The target was a YozE SAM-like domain-containing protein from Lysinibacillus. Its site was a mostly helical surface, with hydrophobic side chains alongside polar ones and a short loop.

Target sequence: MNEEFILNMLTLHGINYNKYGNEQDKQAFTNWMNKLQHHKNFSNLEEACNYFIAWGERDEKLSA

Starting antibody Fv: VH: QVQLVQSGAEVKKPGASVKVSCKASGYTLDDDNIHWVRQAPGQGLEWVGWITDDGRRTFYAQKFRGRVTMTRDTSISTAYMELSRLRSDDTAVYYCARPNENSIFLGFAYWGRGTLVTVSS VL: QAVLTQPPSVSGAPGQRVTISCTGSSSNYPGISTMHWYQQLPGTAPKLLIYGATGRPSGVPDRFSGSKSGTSASLAITGLQAEDEADYYCQSKPFWKPPPVFGGGTQLTVL

Predicted structure:
């Protein structure tokens, strides 16, 4: 599974959780964040989160 | 541009209830999650709760559970916040706010102008 | 519950740089949150100034910049102008912990 697919799944579940509040999306988001951590060999989940935030900031800026 | 148009100011006595409305209008009239944020005079912003775009789920700050009810009528793109058993420290401006659609970041890009609710004996 | 601490006030002269801190205590499970900033001019609704951590919406001047480290964030304003006199609020939103949390706000005075 490549990095882009993981980031897209985080985006999907993050948007869905923000829109609908379903616990299933929250759990999926957490699971995909763990996958990102291991895929990038980050030391902790916070590093993965900060990576995702930075990635999403670039993507949203380009979309605007 | 999306605009959030709120109902007018209210004056209430302690023990009463108030219902504030927030209507989405503008170029694109789509429903989205609506958050409610209040600000007492001279004080900071305080999150009250949210309602999902279809109105099926609500989430309230613990401080307001049991006293707040959020509903919406999607046919007229309007959300409502009702706060019951009012007390003087509920005096505040009540804002509705929402994020950009499909944002993974829940920054509130759109705000209503606010509805002043004054609770006095 | 989560608390975001901001200085109650900061001040600066025109042309100077000021920073506003936002210190969180809420990140026991993991410090995974976005940090947003809002500007509230007197008598108006808040306006989104910074999103995510460093993102700047269209129309926000580049003299406003955000940064984030762990559960803390900072807003920097360079080239300070009279119209920057306002209240500034940080907001933390953990991705899976509703509700969003606002800081107590910082009153910026331009001398």
């Amino acid at each position: 599974m490549n990095e882009e697919f993981i980031l897209n799944m985080l985006t999907l579940h993050g948007i869905n959780y923000n829109k609908y509040g379903n616990e299933q999306d929250k759990q999926a988001f957490t699971n995909w964040m763990n996958k990102l951590q291991h895929h990038k060999n980050f030391s902790n989940l916070e590093e993965a989160c900060n990576y995702f935030i930075a990635w999403g900031e670039r993507d949203e800026k380009l979309s605007a | 541009q999306v605009q959030l148009v709120q109902s007018g100011a209210e004056v209430k006595k302690p023990g009463a209830s108030v219902k504030v409305s927030c209507k989405a209008s503008g170029y694109t009239l789509d429903d989205d999650n609506i958050h409610w944020v209040r600000q007492a005079p001279g004080q900071g912003l305080e999150w009250v709760g949210w309602i999902t775009d279809d109105g099926r789920r609500t989430f309230y700050a613990q401080k307001f559970r049991g006293r707040v009810t959020m509903t919406r009528d999607t046919s007229i793109s309007t959300a409502y916040m009702e706060l019951s058993r009012l007390r003087s420290d509920d005096t505040a401006v009540y804002y509705c706010a929402r994020p950009n659609e499909n944002s993974i970041f829940l920054g509130f890009a759109y705000w209503g102008r606010g509805t002043l609710v004054t609770v006095s004996s | 519950q989560a608390v975001l601490t901001q200085p109650p006030s900061v001040s600066g002269a025109p042309g100077q740089r000021v920073t506003i801190s936002c210190t969180g205590s809420s990140s026991n499970y993991p410090g995974i949150s976005t940090m947003h900033w809002y500007q509230q001019l007197p008598g108006t609704a808040p306006k989104l100034l910074i999103y995510g951590a460093t993102g700047r919406p269209s129309g926000v001047p580049d003299r406003f910049s955000g940064s984030k480290s762990g559960t803390s964030a900072s807003l920097a304003i360079t080239g300070l102008q009279a119209e920057d006199e306002a209240d500034y609020y940080c907001q933390s939103k953990p991705f899976w912990k509703p509700p969003p949390v606002f800081g107590g706000g910082t009153q910026l005075t331009v001398l």

All structures and changes in binding described here were predicted, not measured. Numbering runs sequentially along each chain.

Initially, heavy-chain Ile104 and Phe105 and light-chain Phe95 covered hydrophobic target residues, including Phe52 and Ile53, while heavy-chain CDR-H2 met the target's stretch from Asn18 to Asn22.

The first step changed heavy-chain isoleucine 104 to arginine and light-chain tyrosine 29 to lysine. The calculation disfavored the pair, so the starting antibody remained the working design. The variant could not be placed reliably. Ile104 had touched target Ile15 and Phe52, plausibly poor neighbors for a charge, while Tyr29 had no consistent contact.

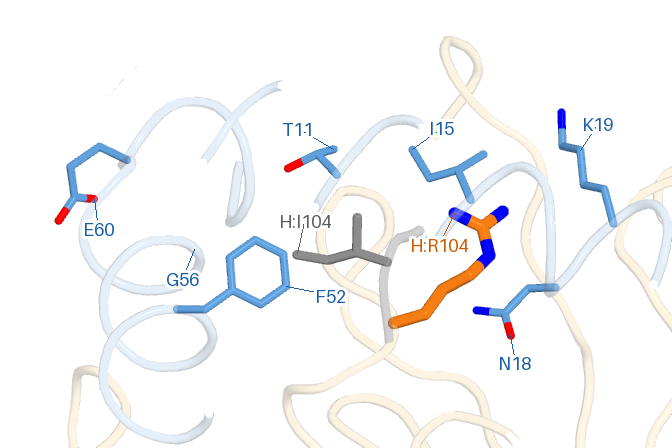
Heavy-chain isoleucine 104 (gray) to arginine (orange), with target residues including Ile15 and Phe52 in blue. The close-ups each come from a single predicted structure, whose polar contacts are dashed; the description keeps to bonds found in a majority of the models.

Heavy-chain glycine 107 to serine and light-chain tryptophan 96 to isoleucine came out far ahead in the prediction, and both were kept. Ile96 lay against target Lys26 and Phe29, as tryptophan had, and added a hydrogen bond from its backbone to target Tyr17. The smaller side chain may have seated the loop better, although Ser107 could have helped without touching the target.

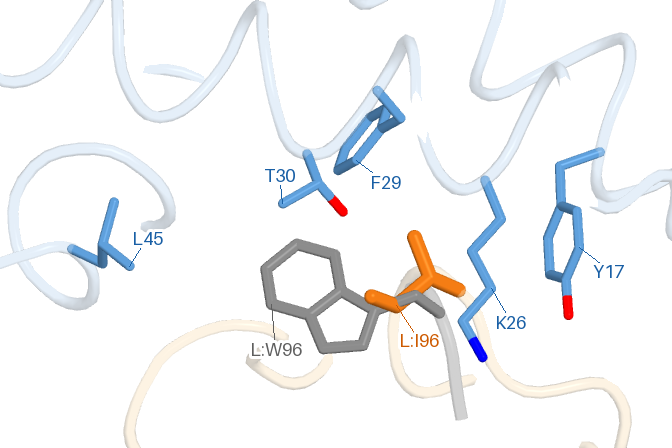
Light-chain tryptophan 96 to isoleucine, beside target Tyr17, Lys26 and Phe29.

Next came heavy-chain phenylalanine 105 to tryptophan and light-chain alanine 53 to glutamine. The predicted effect was strongly negative, and neither was retained. The larger ring kept target Ile53 and reached Leu62 but left Gly56, Glu57 and Glu60, suggesting a poorer fit along the helix. Gln53 rested on target Glu57, which alanine had only grazed.

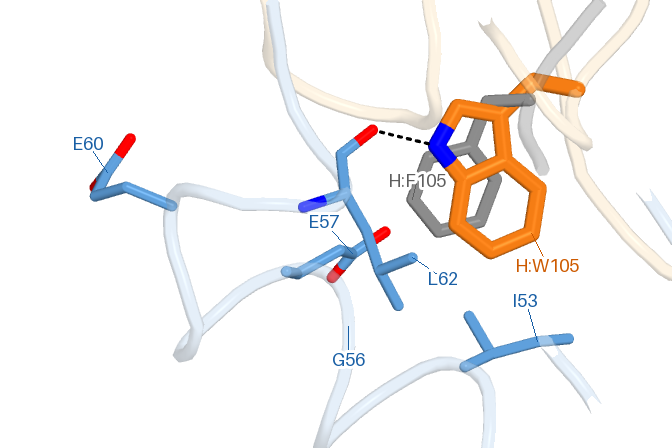
Heavy-chain phenylalanine 105 to tryptophan, with target Ile53, Gly56, Glu57, Glu60 and Leu62.

Heavy-chain tryptophan 50 to tyrosine, with light-chain proline 57 to leucine, came out about level in the prediction, leaving the working design unchanged. Tyr50 traded packing against target Asn18, Lys19 and Tyr20 for a hydrogen bond to the Lys19 backbone, perhaps an even exchange. Leu57 brushed target Leu62, whereas proline had contacted Ala64.

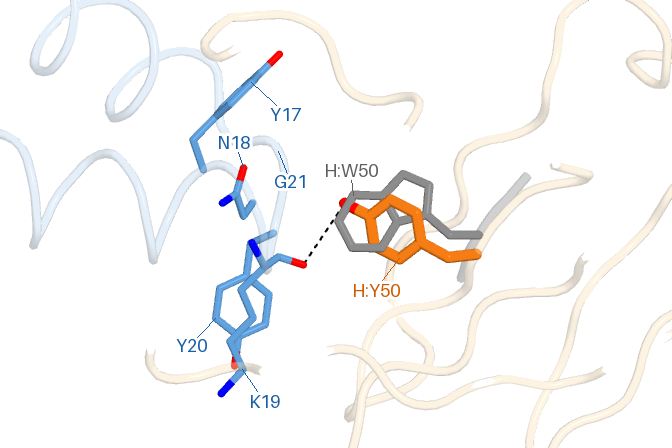
Heavy-chain tryptophan 50 to tyrosine, along target Tyr17 through Gly21.

Two light-chain mutations, tyrosine 51 to leucine and lysine 93 to isoleucine, were disfavored by the calculation and dropped. Framework Tyr51 had leaned on target Leu62, while leucine only skimmed Glu60. In CDR-L3, isoleucine's hydrocarbon side chain could not replace lysine's hydrogen bond to target Asn18. Either loss could have mattered.

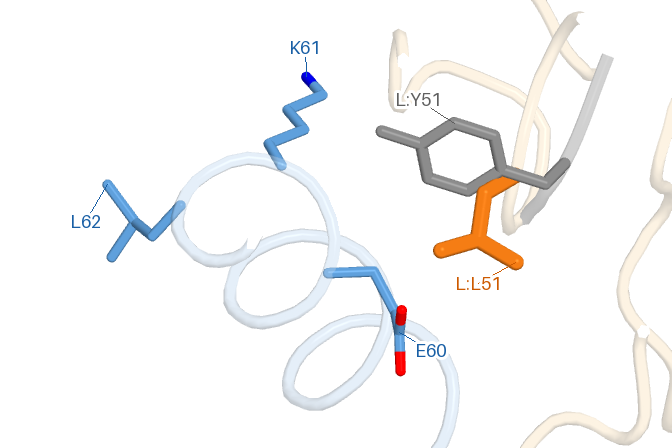
Light-chain tyrosine 51 to leucine, near target Glu60, Lys61 and Leu62.

Heavy-chain asparagine 100 to arginine and light-chain tyrosine 29 to isoleucine fell far behind in the prediction and were discarded. Arg100 formed a salt bridge with target Glu60. In the working design, however, Tyr29 now hydrogen-bonded to target Thr30 and nestled against Met33, Leu45 and Cys49. Isoleucine held none of these contacts, making it the likelier liability.

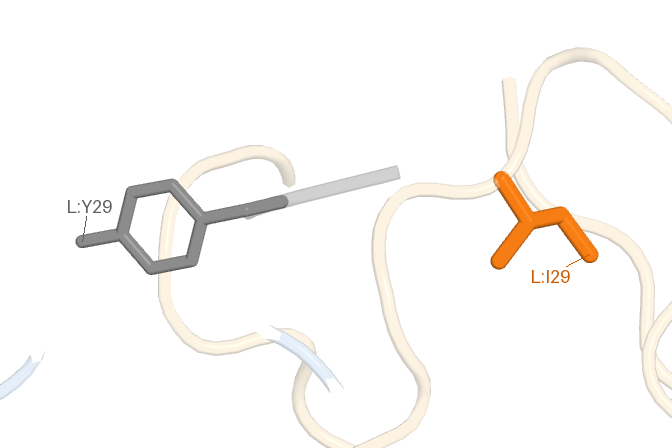
Light-chain tyrosine 29 to isoleucine, with the old binder laid onto the new pose and no target residue close enough to draw.

The calculation strongly disfavored heavy-chain phenylalanine 59 to valine with light-chain serine 26 to histidine, so neither stayed. Phe59 had covered target Tyr20 and Gly21, apparently beyond valine's reach, and heavy-chain Ser103 and Phe105 also lost contact with target Glu60. Light-chain position 26 had no stable target contact in either form.

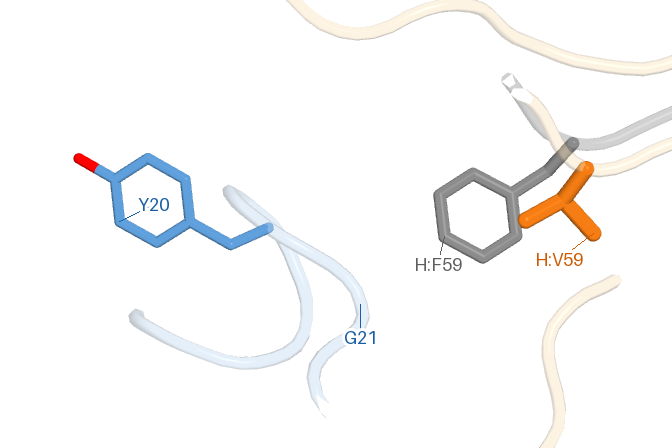
Heavy-chain phenylalanine 59 to valine, beside target Tyr20 and Gly21.

For heavy-chain asparagine 33 to aspartate with light-chain tyrosine 29 to isoleucine, the predicted effect was strongly negative, and the working design stood. No reliable pose emerged. Asn33 had hydrogen-bonded to the backbone of target Lys19, and aspartate lacks its donor group, though removing the Tyr29 ring could also explain the result.

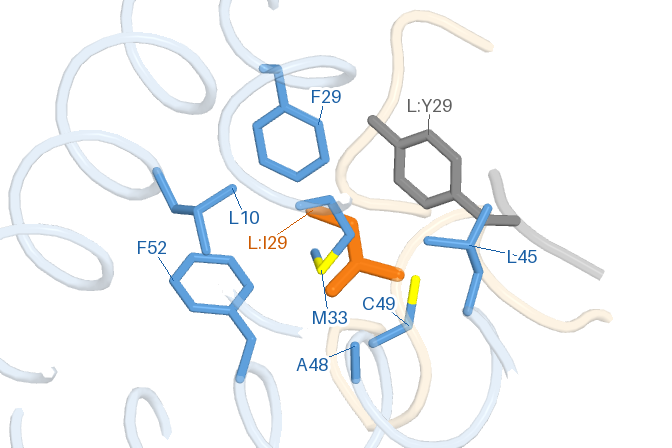
Light-chain tyrosine 29 to isoleucine, with the variant laid onto the earlier pose near target Met33, Leu45 and Cys49.

Heavy-chain threonine 52 to valine and light-chain tyrosine 29 to phenylalanine came out behind in the prediction and were set aside. Val52 made fuller contact with target Tyr20. Phe29 still touched target Thr30 but lost the hydrogen bond, along with Met33, Leu45 and Cys49, hinting that the hydroxyl had helped position the ring.

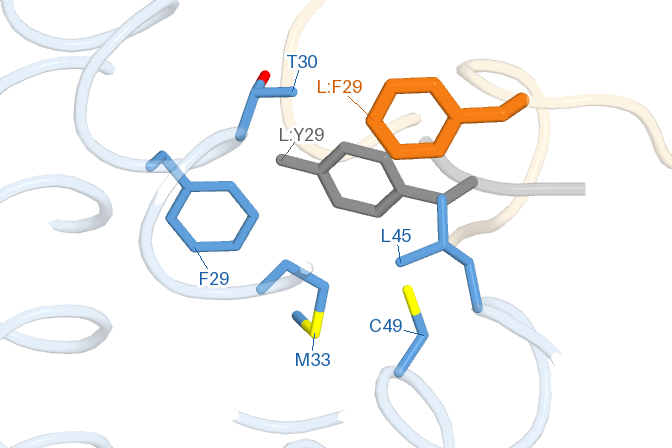
Light-chain tyrosine 29 to phenylalanine, with target Thr30, Met33, Leu45 and Cys49.

The heavy-chain pair asparagine 33 to aspartate and glutamate 101 to glycine was heavily disfavored by the calculation and dropped. Its pose was too uncertain to interpret. Glu101 had only grazed target Ile15 and Lys19, so losing Asn33's hydrogen bond was a plausible cause, as was glycine loosening CDR-H3.

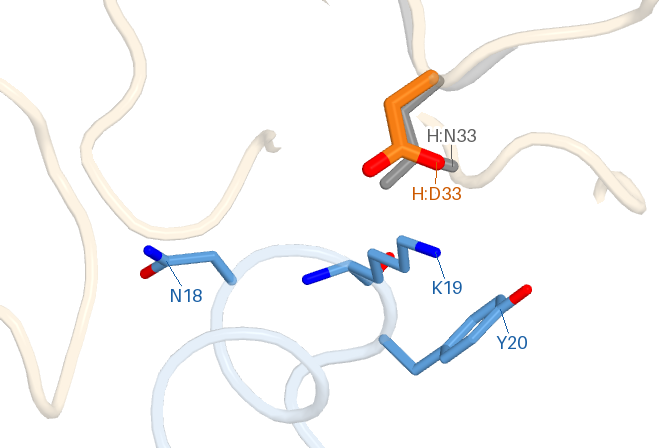
Heavy-chain asparagine 33 to aspartate, with the variant laid onto the earlier pose near target Asn18, Lys19 and Tyr20.

Heavy-chain asparagine 100 to arginine was then tried alone. The predicted effect was positive, and it joined the working design. Asparagine had rested on target Leu62, while arginine just reached Glu60, perhaps benefiting from the opposite charge. Contacts also formed elsewhere with target Ile15, Asn18 and Glu57. This pointed to light-chain Ile29 as the problem in arginine's earlier pairing.

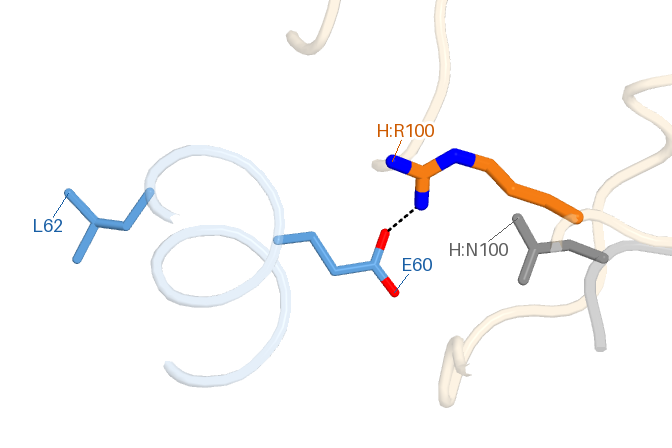
Heavy-chain asparagine 100 to arginine, near target Glu60 and Leu62.

Heavy-chain arginine 57 to isoleucine and light-chain threonine 54 to tryptophan came out far behind in the prediction and were not kept. Arg57 had hydrogen-bonded to target Asn22 and the backbones of Tyr20 and Gly21, whereas isoleucine merely lay against Tyr20. The pose shifted, and a new hydrogen bond from Trp54 to target Glu57 apparently could not compensate.

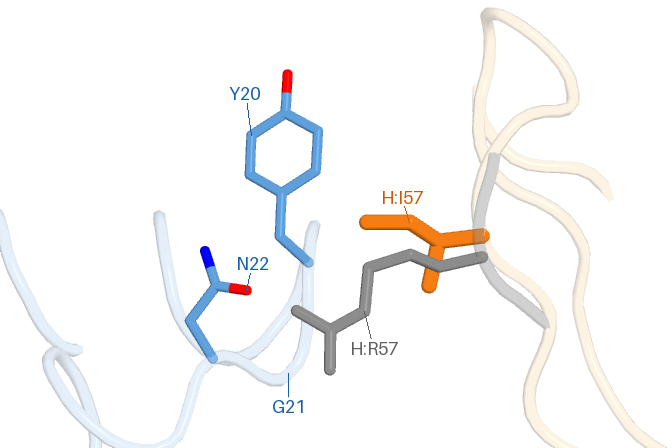
Heavy-chain arginine 57 to isoleucine, beside target Tyr20, Gly21 and Asn22.

Light-chain threonine 34 to valine, on its own, was strongly disfavored by the calculation and rejected. Valine is similar in shape but lacks a hydroxyl, and it exchanged a hydrogen bond to target Glu57 for contact with Ile53. Light-chain Tyr29 also lost its hydrophobic partners, suggesting that this bond had helped anchor CDR-L1.

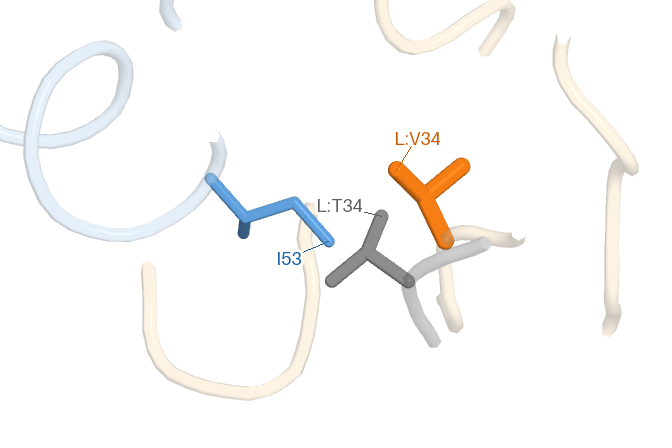
Light-chain threonine 34 to valine near target Ile53, with the old binder laid onto the new pose.

Another step changed heavy-chain arginine 57 to histidine and heavy-chain arginine 100 to tyrosine. The predicted effect was sharply negative, so both arginines stayed. In a shifted pose, His57 touched target Tyr20 but seemed too short to reproduce arginine's hydrogen bonds. Uncharged Tyr100 met target Glu57 instead of Glu60.

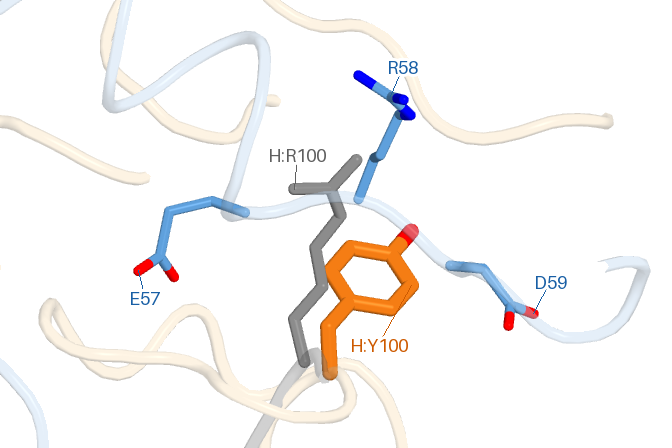
Heavy-chain arginine 100 to tyrosine near target Glu57, Arg58 and Asp59, with the old binder laid onto the new pose.

Heavy-chain alanine 109 to leucine and light-chain proline 99 to arginine were favored by the calculation and carried forward. Neither position touched the target consistently before or after, and heavy-chain Trp50 lost contact with target Asn18. The contacts did not explain the gain.

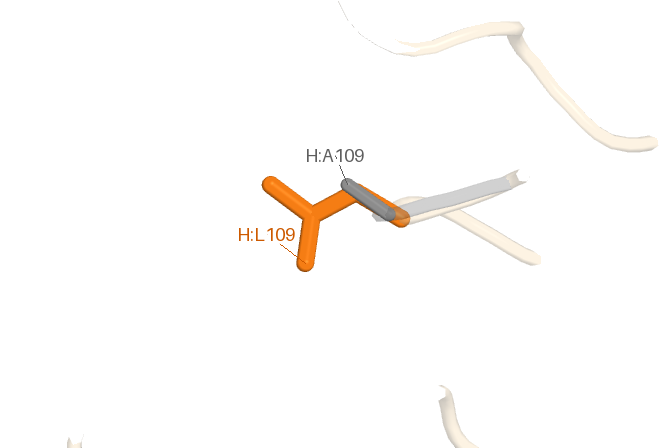
Heavy-chain alanine 109 to leucine, with no target residue close enough to draw.

Light-chain glycine 31 to valine and light-chain alanine 53 to asparagine came out far behind in the prediction and were discarded. Asn53 gained a hydrogen bond to target Glu57, while position 31 stayed out of steady contact. That left the loss unexplained, though valine might have strained a CDR-L1 shape that glycine allowed.

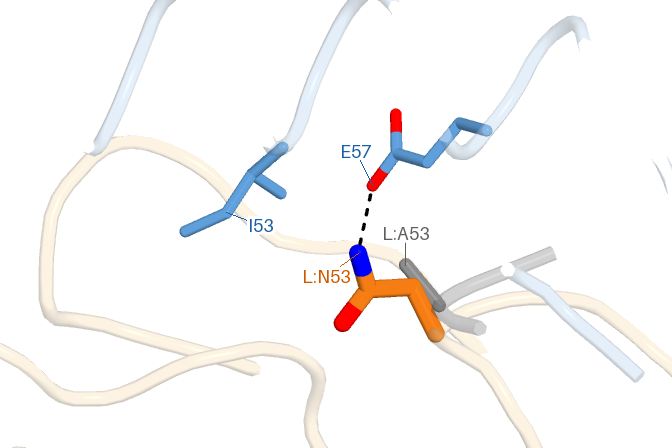
Light-chain alanine 53 to asparagine, beside target Ile53 and Glu57.

The best design therefore carried heavy-chain Arg100, Ser107 and Leu109 with light-chain Ile96 and Arg99. It came out far ahead of the start in the prediction, with a confidently modelled interface.

Final sequence: VH: QVQLVQSGAEVKKPGASVKVSCKASGYTLDDDNIHWVRQAPGQGLEWVGWITDDGRRTFYAQKFRGRVTMTRDTSISTAYMELSRLRSDDTAVYYCARPRENSIFLSFLYWGRGTLVTVSS VL: QAVLTQPPSVSGAPGQRVTISCTGSSSNYPGISTMHWYQQLPGTAPKLLIYGATGRPSGVPDRFSGSKSGTSASLAITGLQAEDEADYYCQSKPFIKPRPVFGGGTQLTVL

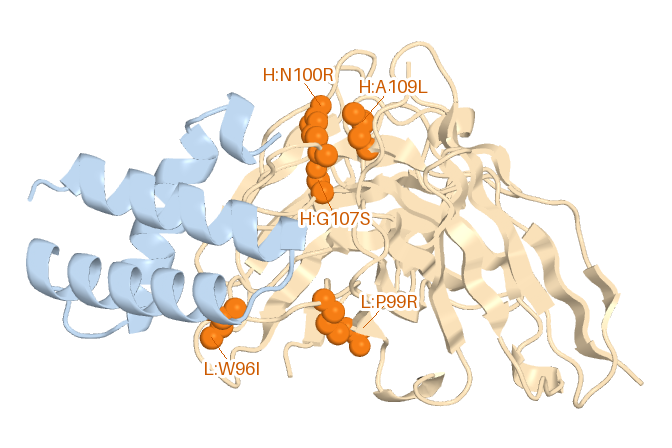
The final complex, with the target pale blue, the binder pale orange and side chains that differ from the start as orange spheres.

The predictions favored a hydrophobic center with closely fitted side chains. Heavy-chain Ile104 covered target Thr11, Ile15 and Phe52, and the rings of heavy-chain Phe105 and light-chain Phe95 shared target Ile53. Light-chain Ile96 met target Lys26 and Phe29, while light-chain Tyr29 lay across target Met33, Leu45 and Cys49.

Around that center, they favored polar partners: heavy-chain Arg57 for the target's Tyr20 to Asn22, heavy-chain Asn33 for its Lys19 backbone, light-chain Lys93 for its Asn18, and light-chain Thr34 and Lys68 for its Glu57. Single mutations gave the clearest evidence, supporting a hydroxyl at light-chain 34 and arginine at heavy-chain 100.

The predictions argued chiefly against replacing those hydrogen-bonding side chains with hydrophobic ones. Less certainly, because the mutations came in pairs, they also argued against replacing light-chain Tyr29, shrinking heavy-chain Phe59, enlarging heavy-chain Phe105, or placing aspartate at heavy-chain 33 or arginine at heavy-chain 104.